The target is a cytokinin riboside 5'-monophosphate phosphoribohydrolase from Bacillota. Its binding site is a mainly helical surface with adjoining strand and loop residues, and the binder is a 124-residue nanobody (VHH). All structures and binding effects described here are computed rather than measured.

Target sequence: MKICVYGASSNEIDQAYFDAAYALGKDMAEKKIDLVFGGGDTGIMGAVYRGEKDNKGVTIGVAPRFFDKPGILAKECTQFIFTNTMRERKQKMDDLADAFIMAPGGIGTYEEFFEILTLKQLEQTKKPLVILNTKGYYDSLISLLNSTIENKFMSKDVMDLVIIVNDPFFAIEQIQKQLQEGKDN

Starting binder sequence: EVQLVESGGGVVQPGGSLRLSCAASGFSISDYAMYWYRQAAGIERELIASIMSSGGTDYVDSVKGRFTISRDNSENTMYLQMNSLRAEDTGLYYCTARRSYGKGYYRRSSAEYWGQGTLVTVSS

In silico complex, binder last:
């Protein structure tokens, strides 16, 4: 099983975000779940990568060649896949992964979240989609989604397409449960 | 010595309530995420509830709305309030404390502790 994790690259965030990200990567490694990620060496991406790598897990970085510069990419990935464009990077990460976790992040993480959510709404994927809501970081995003539903710009059924958790271990347990239920159908 | 000790299990009728406690000794729970697992006979242990050190909680669907996890750092204890109990809630209930650090910048080492379990039986 492969899980794609999106998250911020900034190192100037609260330690609690790093700790949750590291715990996620460690739990994935212990359960023999491979990490697919954007290949960044810093921030949330770097913390998940180190959680997986330090615990002898498989790490698969995917990045465009123009990010191949000193100090940007995690050099000790098990596998590194280079692409020519950001669009190709997203497609490759989507194709490799069996599930997606949106750890705390910025616009790039929001973009990927809404892309996968839209594909799920259009029934073009059944892959689990998780928001890891460390310290309530995504409370405002969740409020936006609820407000959108209340104003009838989208169906409340859209919220059934997203798993929202505070805990990294719960993220993995819910993904495994949803993938198992999909096999039983 | 580091210990987690569960208590409060027992026999209860369907629809009844129990409150489980998980008392920690030898460490402070304030920096730990705390978890409840349950294990029915012949089934793998299931994570059912979590509470982060920051207070955020998660529940599996089968217990959401019926069970409430809480923590009291001053008493060094976590709780599980179980309401509207059903026969399928029967099992051995374990508590766990976990702490992980992801930056090579110091701090406290990663740790994981388990209790020995307390039995909950829901039967008429």
């Amino acid at each position: 099983m492969k899980i794609c994790v999106y998250g911020a690259s900034s190192n100037e965030i609260d330690q609690a975000y790093f700790d949750a990200a590291y715990a996620l990567g460690k739990d994935m490694a212990e359960k023999k779940i491979d990490l697919v990620f954007g290949g960044g060496d810093t921030g949330i991406m770097g913390a998940v990568y180190r959680g997986e790598k330090d615990n002898k897990g498989v790490t698969i970085g995917v990045a465009p060649r123009f990010f191949d510069k000193p100090g940007i990419l995690a050099k000790e990935c098990t596998q590194f896949i280079f692409t020519n464009t950001m669009r190709e990077r997203k497609q490759k990460m989507d194709d490799l992964a069996d599930a997606f976790i949106m750890a705390p992040g910025g616009i790039g993480t929001y973009e990927e979240f809404f892309e996968i959510l839209t594909l799920k709404q259009l029934e073009q994927t059944k892959k689990p989609l998780v928001i890891l809501n460390t310290k309530g970081y995504y409370d405002s995003l969740i409020s936006l989604l609820n407000s959108t539903i209340e104003n009838k710009f989208m169906s409340k059924d859209v919220m059934d397409l997203v798993i929202i958790v505070n805990d990294p271990f719960f993220a993995i347990e819910q993904i495994q449960k949803q993938l198992q239920e999909g096999k039983d159908n | 010595e580091v210990q987690l000790v569960e208590s409060g299990g027992g026999v209860v009728q369907p629809g009844g309530s129990l409150r489980l406690s998980c008392a920690a000794s030898g460490f402070s729970i304030s920096d730990y995420a705390m978890y409840w697992y349950r294990q029915a006979a012949g089934i793998e242990r299931e994570l059912i509830a979590s509470i982060m050190s920051s207070g955020g909680t998660d529940y599996v669907d089968s217990v959401k709305g019926r069970f409430t996890i809480s923590r009291d750092n001053s008493e060094n204890t976590m709780y599980l309030q179980m309401n509207s109990l059903r026969a399928e809630d029967t099992g051995l209930y374990y508590c766990t404390a976990r702490r992980s650090y992801g930056k090579g910048y110091y701090r406290r080492s990663s740790a994981e502790y388990w209790g020995q379990g307390t039995l909950v039986t829901v039967s008429s």

Numbering is sequential along each chain and follows no antibody scheme. In the starting complex, binder Y35 in CDR1 hydrogen-bonds to target D167, while S50, M52, T57 and D58 in CDR2 meet a patch formed by target V165, N166, D167 and F170. Framework residues L47 and V60 also rest on F170. In CDR3, R98 contacts target F169, S100 contacts Y22 and A23, and Y101 contacts D19. Each candidate is a mutation of the baseline, the best binder up to that point, and is compared with it.

## Candidate 1: Y59L

Predicted binding to the target after Y59L is essentially unchanged. The CDR2 tyrosine only grazes target F170, as does the leucine, which suggests that the ring and hydroxyl contribute little here. The starting design remains the baseline.

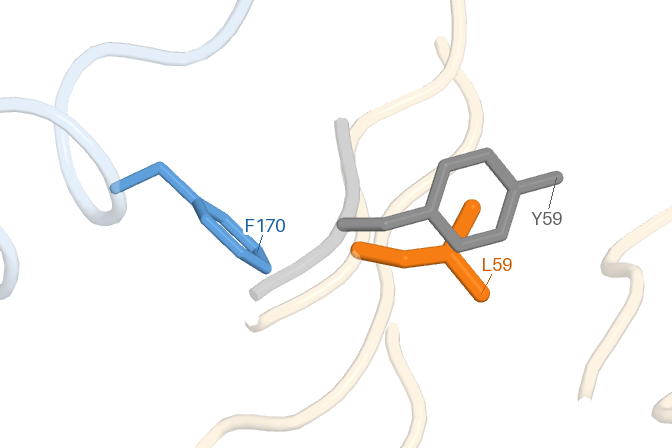
Y59L beside target F170, with the old side chain in gray, the new one in orange and target residues in blue. Here and below, any dashes link polar atoms that lie close in one sampled model; some don't hold up in repeat predictions, and the text doesn't count them.

## Candidate 2: S50K

Following S50K, the modelled complex shows severely impaired binding. S50 in CDR2 sits against target D167 and F170, whereas the lysine variant cannot be placed reliably. Although lysine could in principle pair with D167, it is probably too long for the space that serine occupies. S50 is retained.

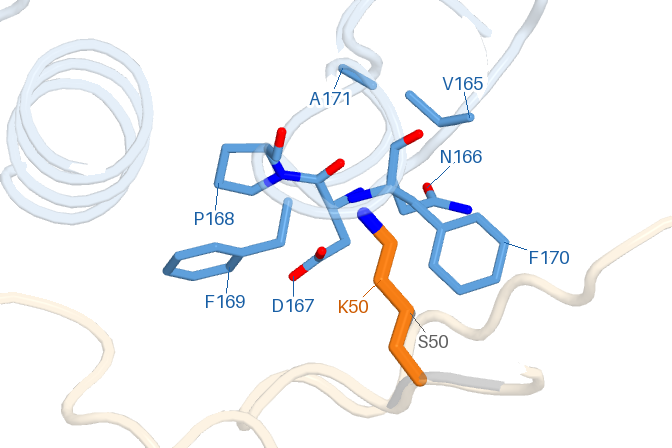
S50K laid onto the baseline pose, with target residues V165 through A171.

## Candidate 3: R107I

Against the target, the R107I form is predicted to perform far better than the baseline. The CDR3 arginine has no stable target contact, but isoleucine packs against target Y22. Elsewhere in the loop, the G104 backbone gains a hydrogen bond to target Q15, and Y105 gains contact with target A47. A branched hydrophobic side chain suits an aromatic surface and may anchor the loop so that its neighbours can engage. R107I enters the baseline.

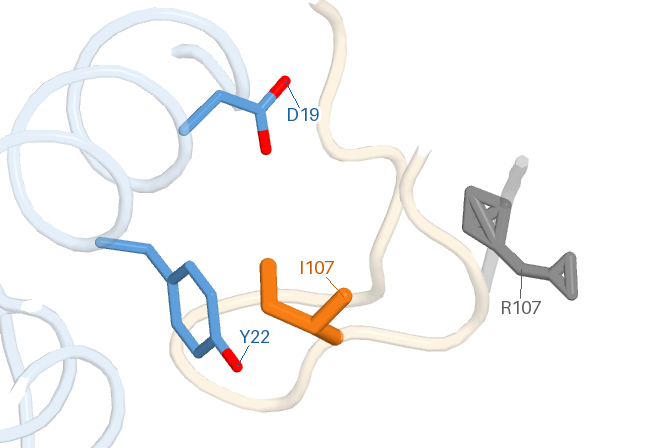
R107I near target D19 and Y22, with the old binder laid onto the new pose.

## Candidate 4: I107D

I107D is a large loss for predicted binding. Isoleucine lies against target Y22, while the aspartate variant yields no dependable model of the complex. Aspartate removes the hydrophobic surface and may also be repelled by nearby target D19. With arginine and aspartate both inferior to isoleucine, the position appears to prefer a nonpolar residue, and I107 stays.

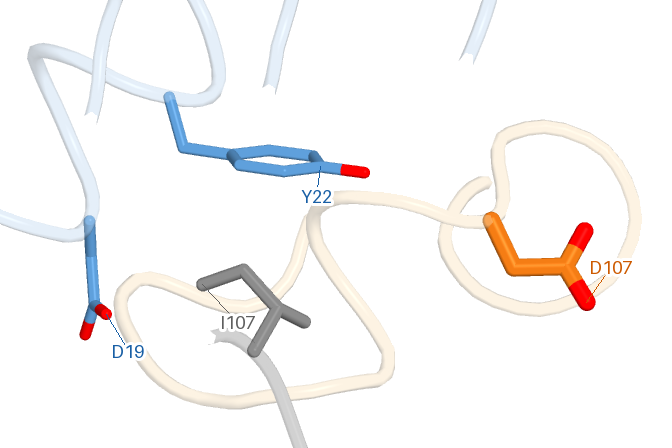
I107D superposed on the baseline pose, with target D19 and Y22.

## Candidate 5: S50H

S50H in the binder, when compared with the baseline, produces much looser computed binding. Serine fits against target D167 and F170, but with histidine the binding geometry is unresolved. Histidine and lysine differ in shape and usual charge, so their shared bulk is the simplest explanation for both results. The baseline keeps serine.

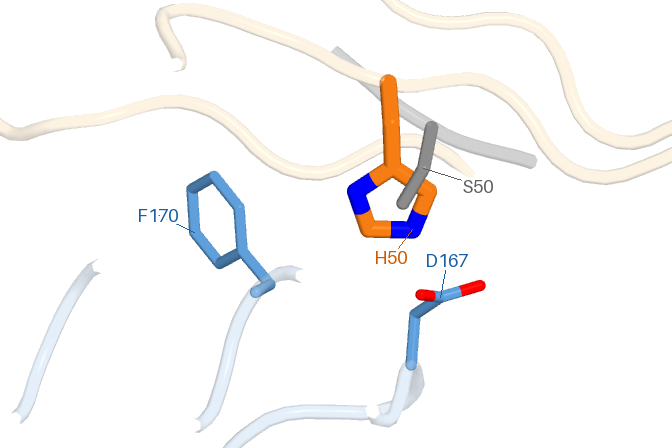
S50H with target D167 and F170.

## Candidate 6: G56K

Predicted binding after G56K is sharply reduced. G56 in CDR2 lightly brushes target N166. Lysine packs against that residue and forms a salt bridge with target D139, but binder S50 loses its contact with target D167, and binder M52 its contact with N166. Accommodating the long side chain may shift CDR2 at a cost that the new ion pair cannot repay. The mutation is dropped.

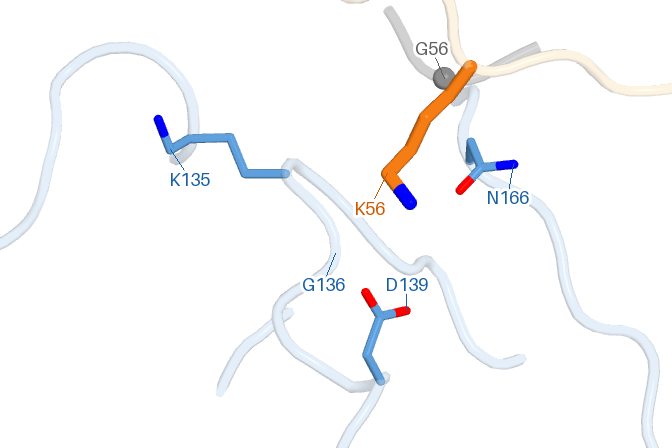
G56K with target K135, G136, D139 and N166.

## Candidate 7: S100Y

Following S100Y, the complex shows improved predicted binding. In the current baseline, S100 in CDR3 makes only marginal contact with target D19 and Y22. Tyrosine packs against both and extends to A23 and K26. These target residues line one face of a helix, and the broad ring plausibly covers surface that serine cannot reach. S100Y is carried forward alongside R107I.

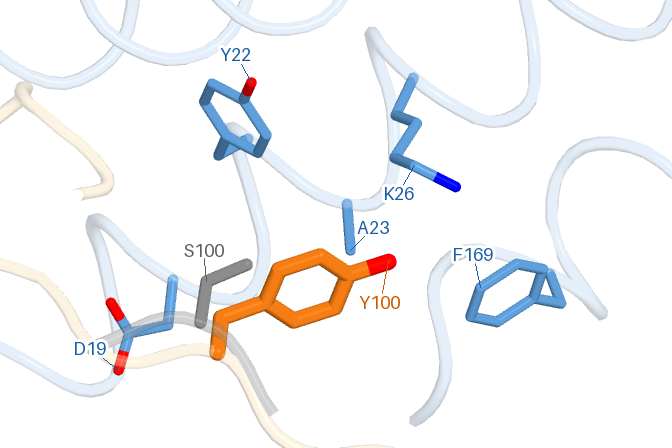
S100Y with target D19, Y22, A23, K26 and F169.

## Candidate 8: D58N

The D58N form is expected to perform worse than the baseline. D58 in CDR2 lies against target V165, N166 and F170, and hydrogen-bonds to the backbones of N166 and D167 and to the N166 side chain. Asparagine preserves the packing but, of these bonds, keeps only that to the N166 backbone. Also lost are the contacts of binder S50 with target D167 and binder Y105 with target G46, and a salt bridge from binder D61 to target K177.

A carboxylate accepts hydrogen bonds through both oxygens, so exchanging one for a donor group probably spoils the match to this target loop. D58 is retained.

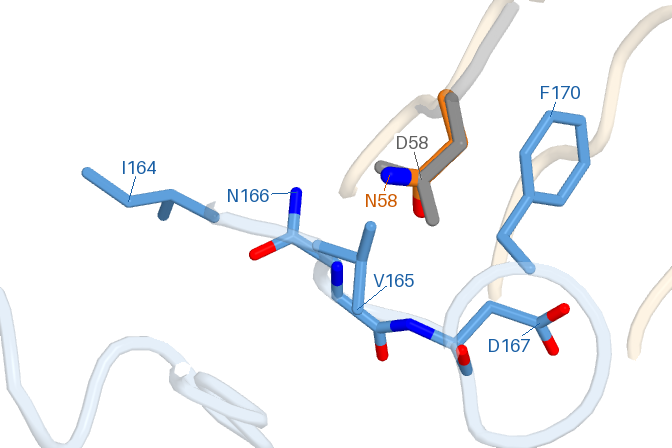
D58N with target I164, V165, N166, D167 and F170.

## Candidate 9: R108Y

R108Y is a gain for modelled binding. Neither residue at this CDR3 position makes a persistent target contact, and binder Y100 loses its packing against target K26. The contacts therefore do not explain the gain, although an effect on loop conformation is possible. R108Y joins R107I+S100Y in the baseline.

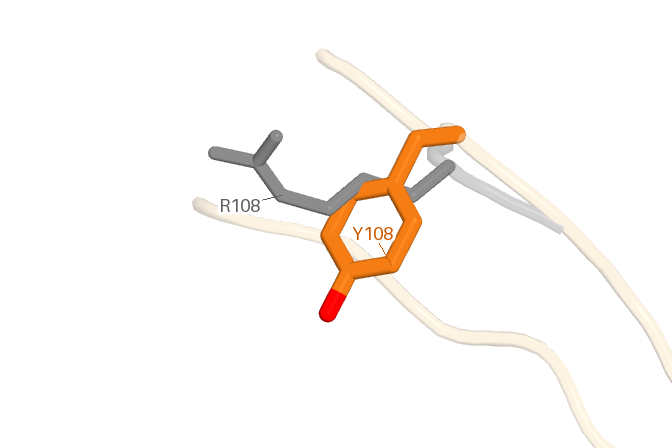
R108Y, with no target residue close enough to be drawn.

## Candidate 10: G102S

Compared with the baseline, G102S produces much looser predicted binding. G102 in CDR3 scarcely meets target Q15. Serine adds a hydrogen bond to target D19, and binder Y105 gains contact with target G43, but binder Y106 no longer packs against target R50. Glycine permits backbone angles that are costly for other residues, so serine may distort the loop despite its new bond. Glycine stays.

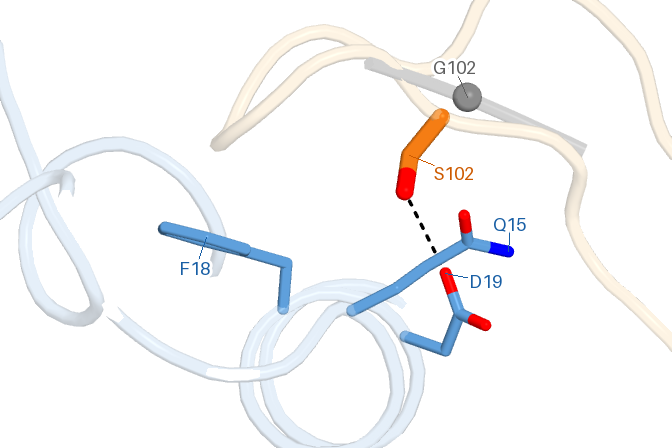
G102S with target Q15, F18 and D19.

## Candidate 11: D58R

Computed binding after D58R is greatly reduced. Aspartate contacts target V165, N166 and F170 and bonds to the N166 and D167 backbones, whereas the arginine variant has no well-defined placement. Arginine is larger, positive and a hydrogen-bond donor. Together with the milder loss from asparagine, this points to a need for a compact acceptor. The baseline is unchanged.

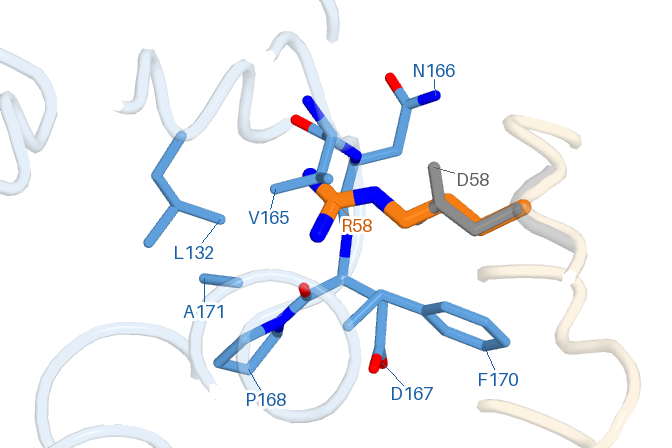
D58R laid onto the baseline pose, with target residues including V165, N166, D167 and F170.

## Candidate 12: G56A

Following G56A, the complex shows about the same predicted binding. Alanine turns glycine's glancing contact with target N166 into packing, while binder M52 loses its own contact with N166, and the changes may offset each other. Lysine also removes that M52 contact, so its much larger penalty more likely arises from its length or charge. The baseline keeps G56.

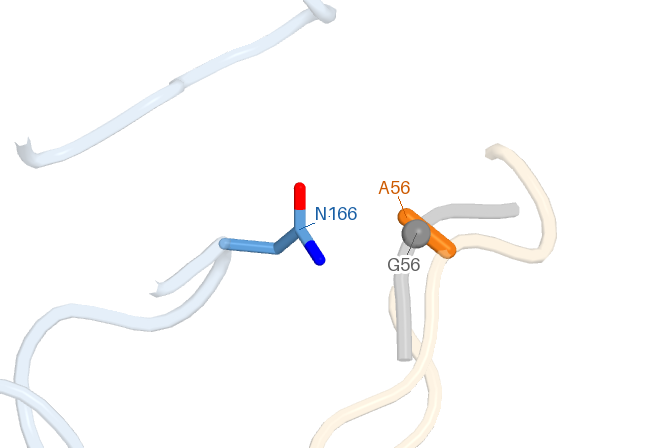
G56A beside target N166.

## Candidate 13: S50K

On the R107I+S100Y+R108Y background, the S50K form is predicted to perform far worse than the baseline. Serine still rests against target D167 and F170, and lysine again leaves the complex without a reliable arrangement. The CDR3 changes apparently cannot compensate for crowding in CDR2, and S50 remains.

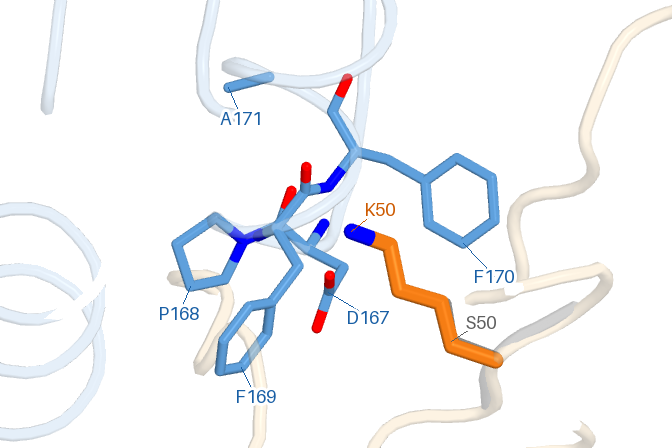
S50K superposed on the baseline pose, with target residues D167 through A171.

## Candidate 14: Y35F

Y35F is a major loss for computed binding. Y35 in CDR1 hydrogen-bonds to target D167 and packs against D167 and F169, while the phenylalanine variant gives no trustworthy binding geometry. Because the mutation removes only the hydroxyl, its bond to the target carboxylate is probably a key anchor. Tyrosine is retained.

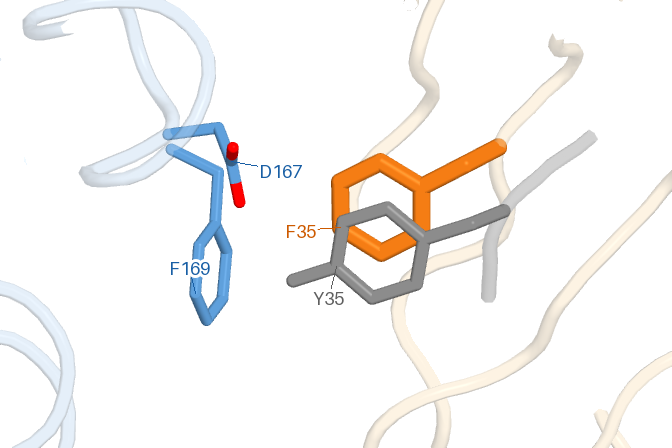
Y35F with target D167 and F169.

## Candidate 15: G104L

Relative to the baseline, G104L produces far looser modelled binding. G104 in CDR3 hydrogen-bonds through its backbone to target Q15, and the leucine variant cannot be positioned with confidence. Leucine has the same backbone groups, so the likely difficulty is side-chain crowding or a loop shape that requires glycine. The mutation is not adopted.

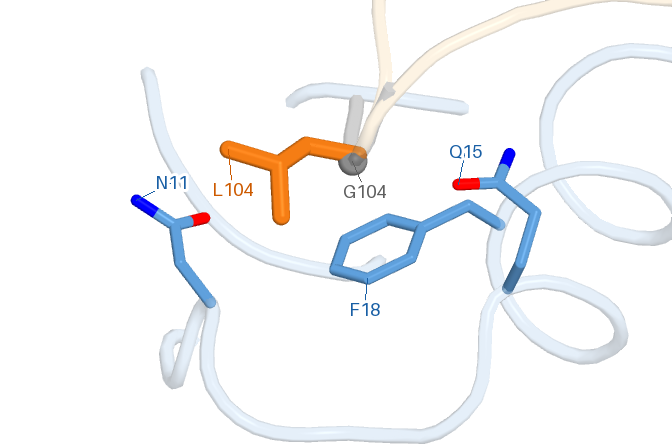
G104L with target N11, Q15 and F18.

## Final design and interface preferences

The best design in the series is S100Y+R107I+R108Y. It is predicted to bind far better than the starting design, and its interface is modelled with confidence.

Final binder sequence: EVQLVESGGGVVQPGGSLRLSCAASGFSISDYAMYWYRQAAGIERELIASIMSSGGTDYVDSVKGRFTISRDNSENTMYLQMNSLRAEDTGLYYCTARRYYGKGYYIYSSAEYWGQGTLVTVSS

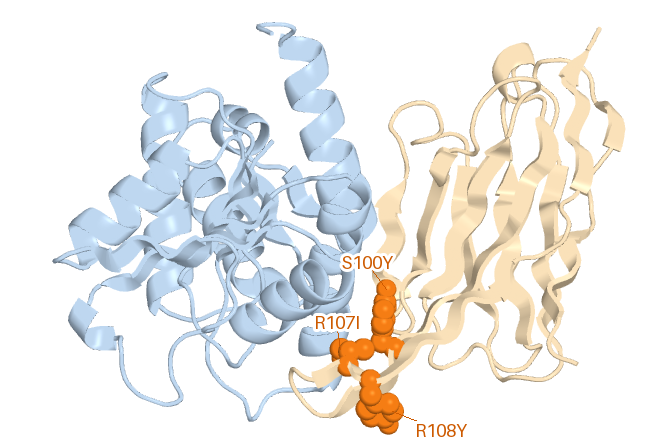
The final complex, with the target in pale blue, the binder in pale orange and the side chains that differ from the start as orange spheres.

Around target N166 and D167, the predictions favor a close polar fit. This means tyrosine with its hydroxyl at binder position 35, a small residue such as serine at 50, and aspartate at 58 to accept hydrogen bonds from the target backbone. Binder L47, V60 and R98 cover target F169 and F170, and binder D61 pairs with target K177, although these positions are not varied here.

On the helical surface around target D19 and Y22, the predictions favor an aromatic residue at binder position 100 and a hydrophobic one at 107. Glycines at 102 and 104 are preferred, probably because they let CDR3 reach target Q15 and lay binder Y105 and Y106 against target R50. Tyrosine is favored over arginine at 108 without an evident contact.

Leucine at binder position 59 and alanine at 56 are tolerated without predicted benefit. The predictions disfavor bulk at 50, lysine at 56, charge at 107, replacement of G102 or G104, and removal of the Y35 hydroxyl or D58 carboxylate. An added salt bridge or hydrogen bond can accompany much weaker predicted binding, so each is best weighed against the contacts lost elsewhere.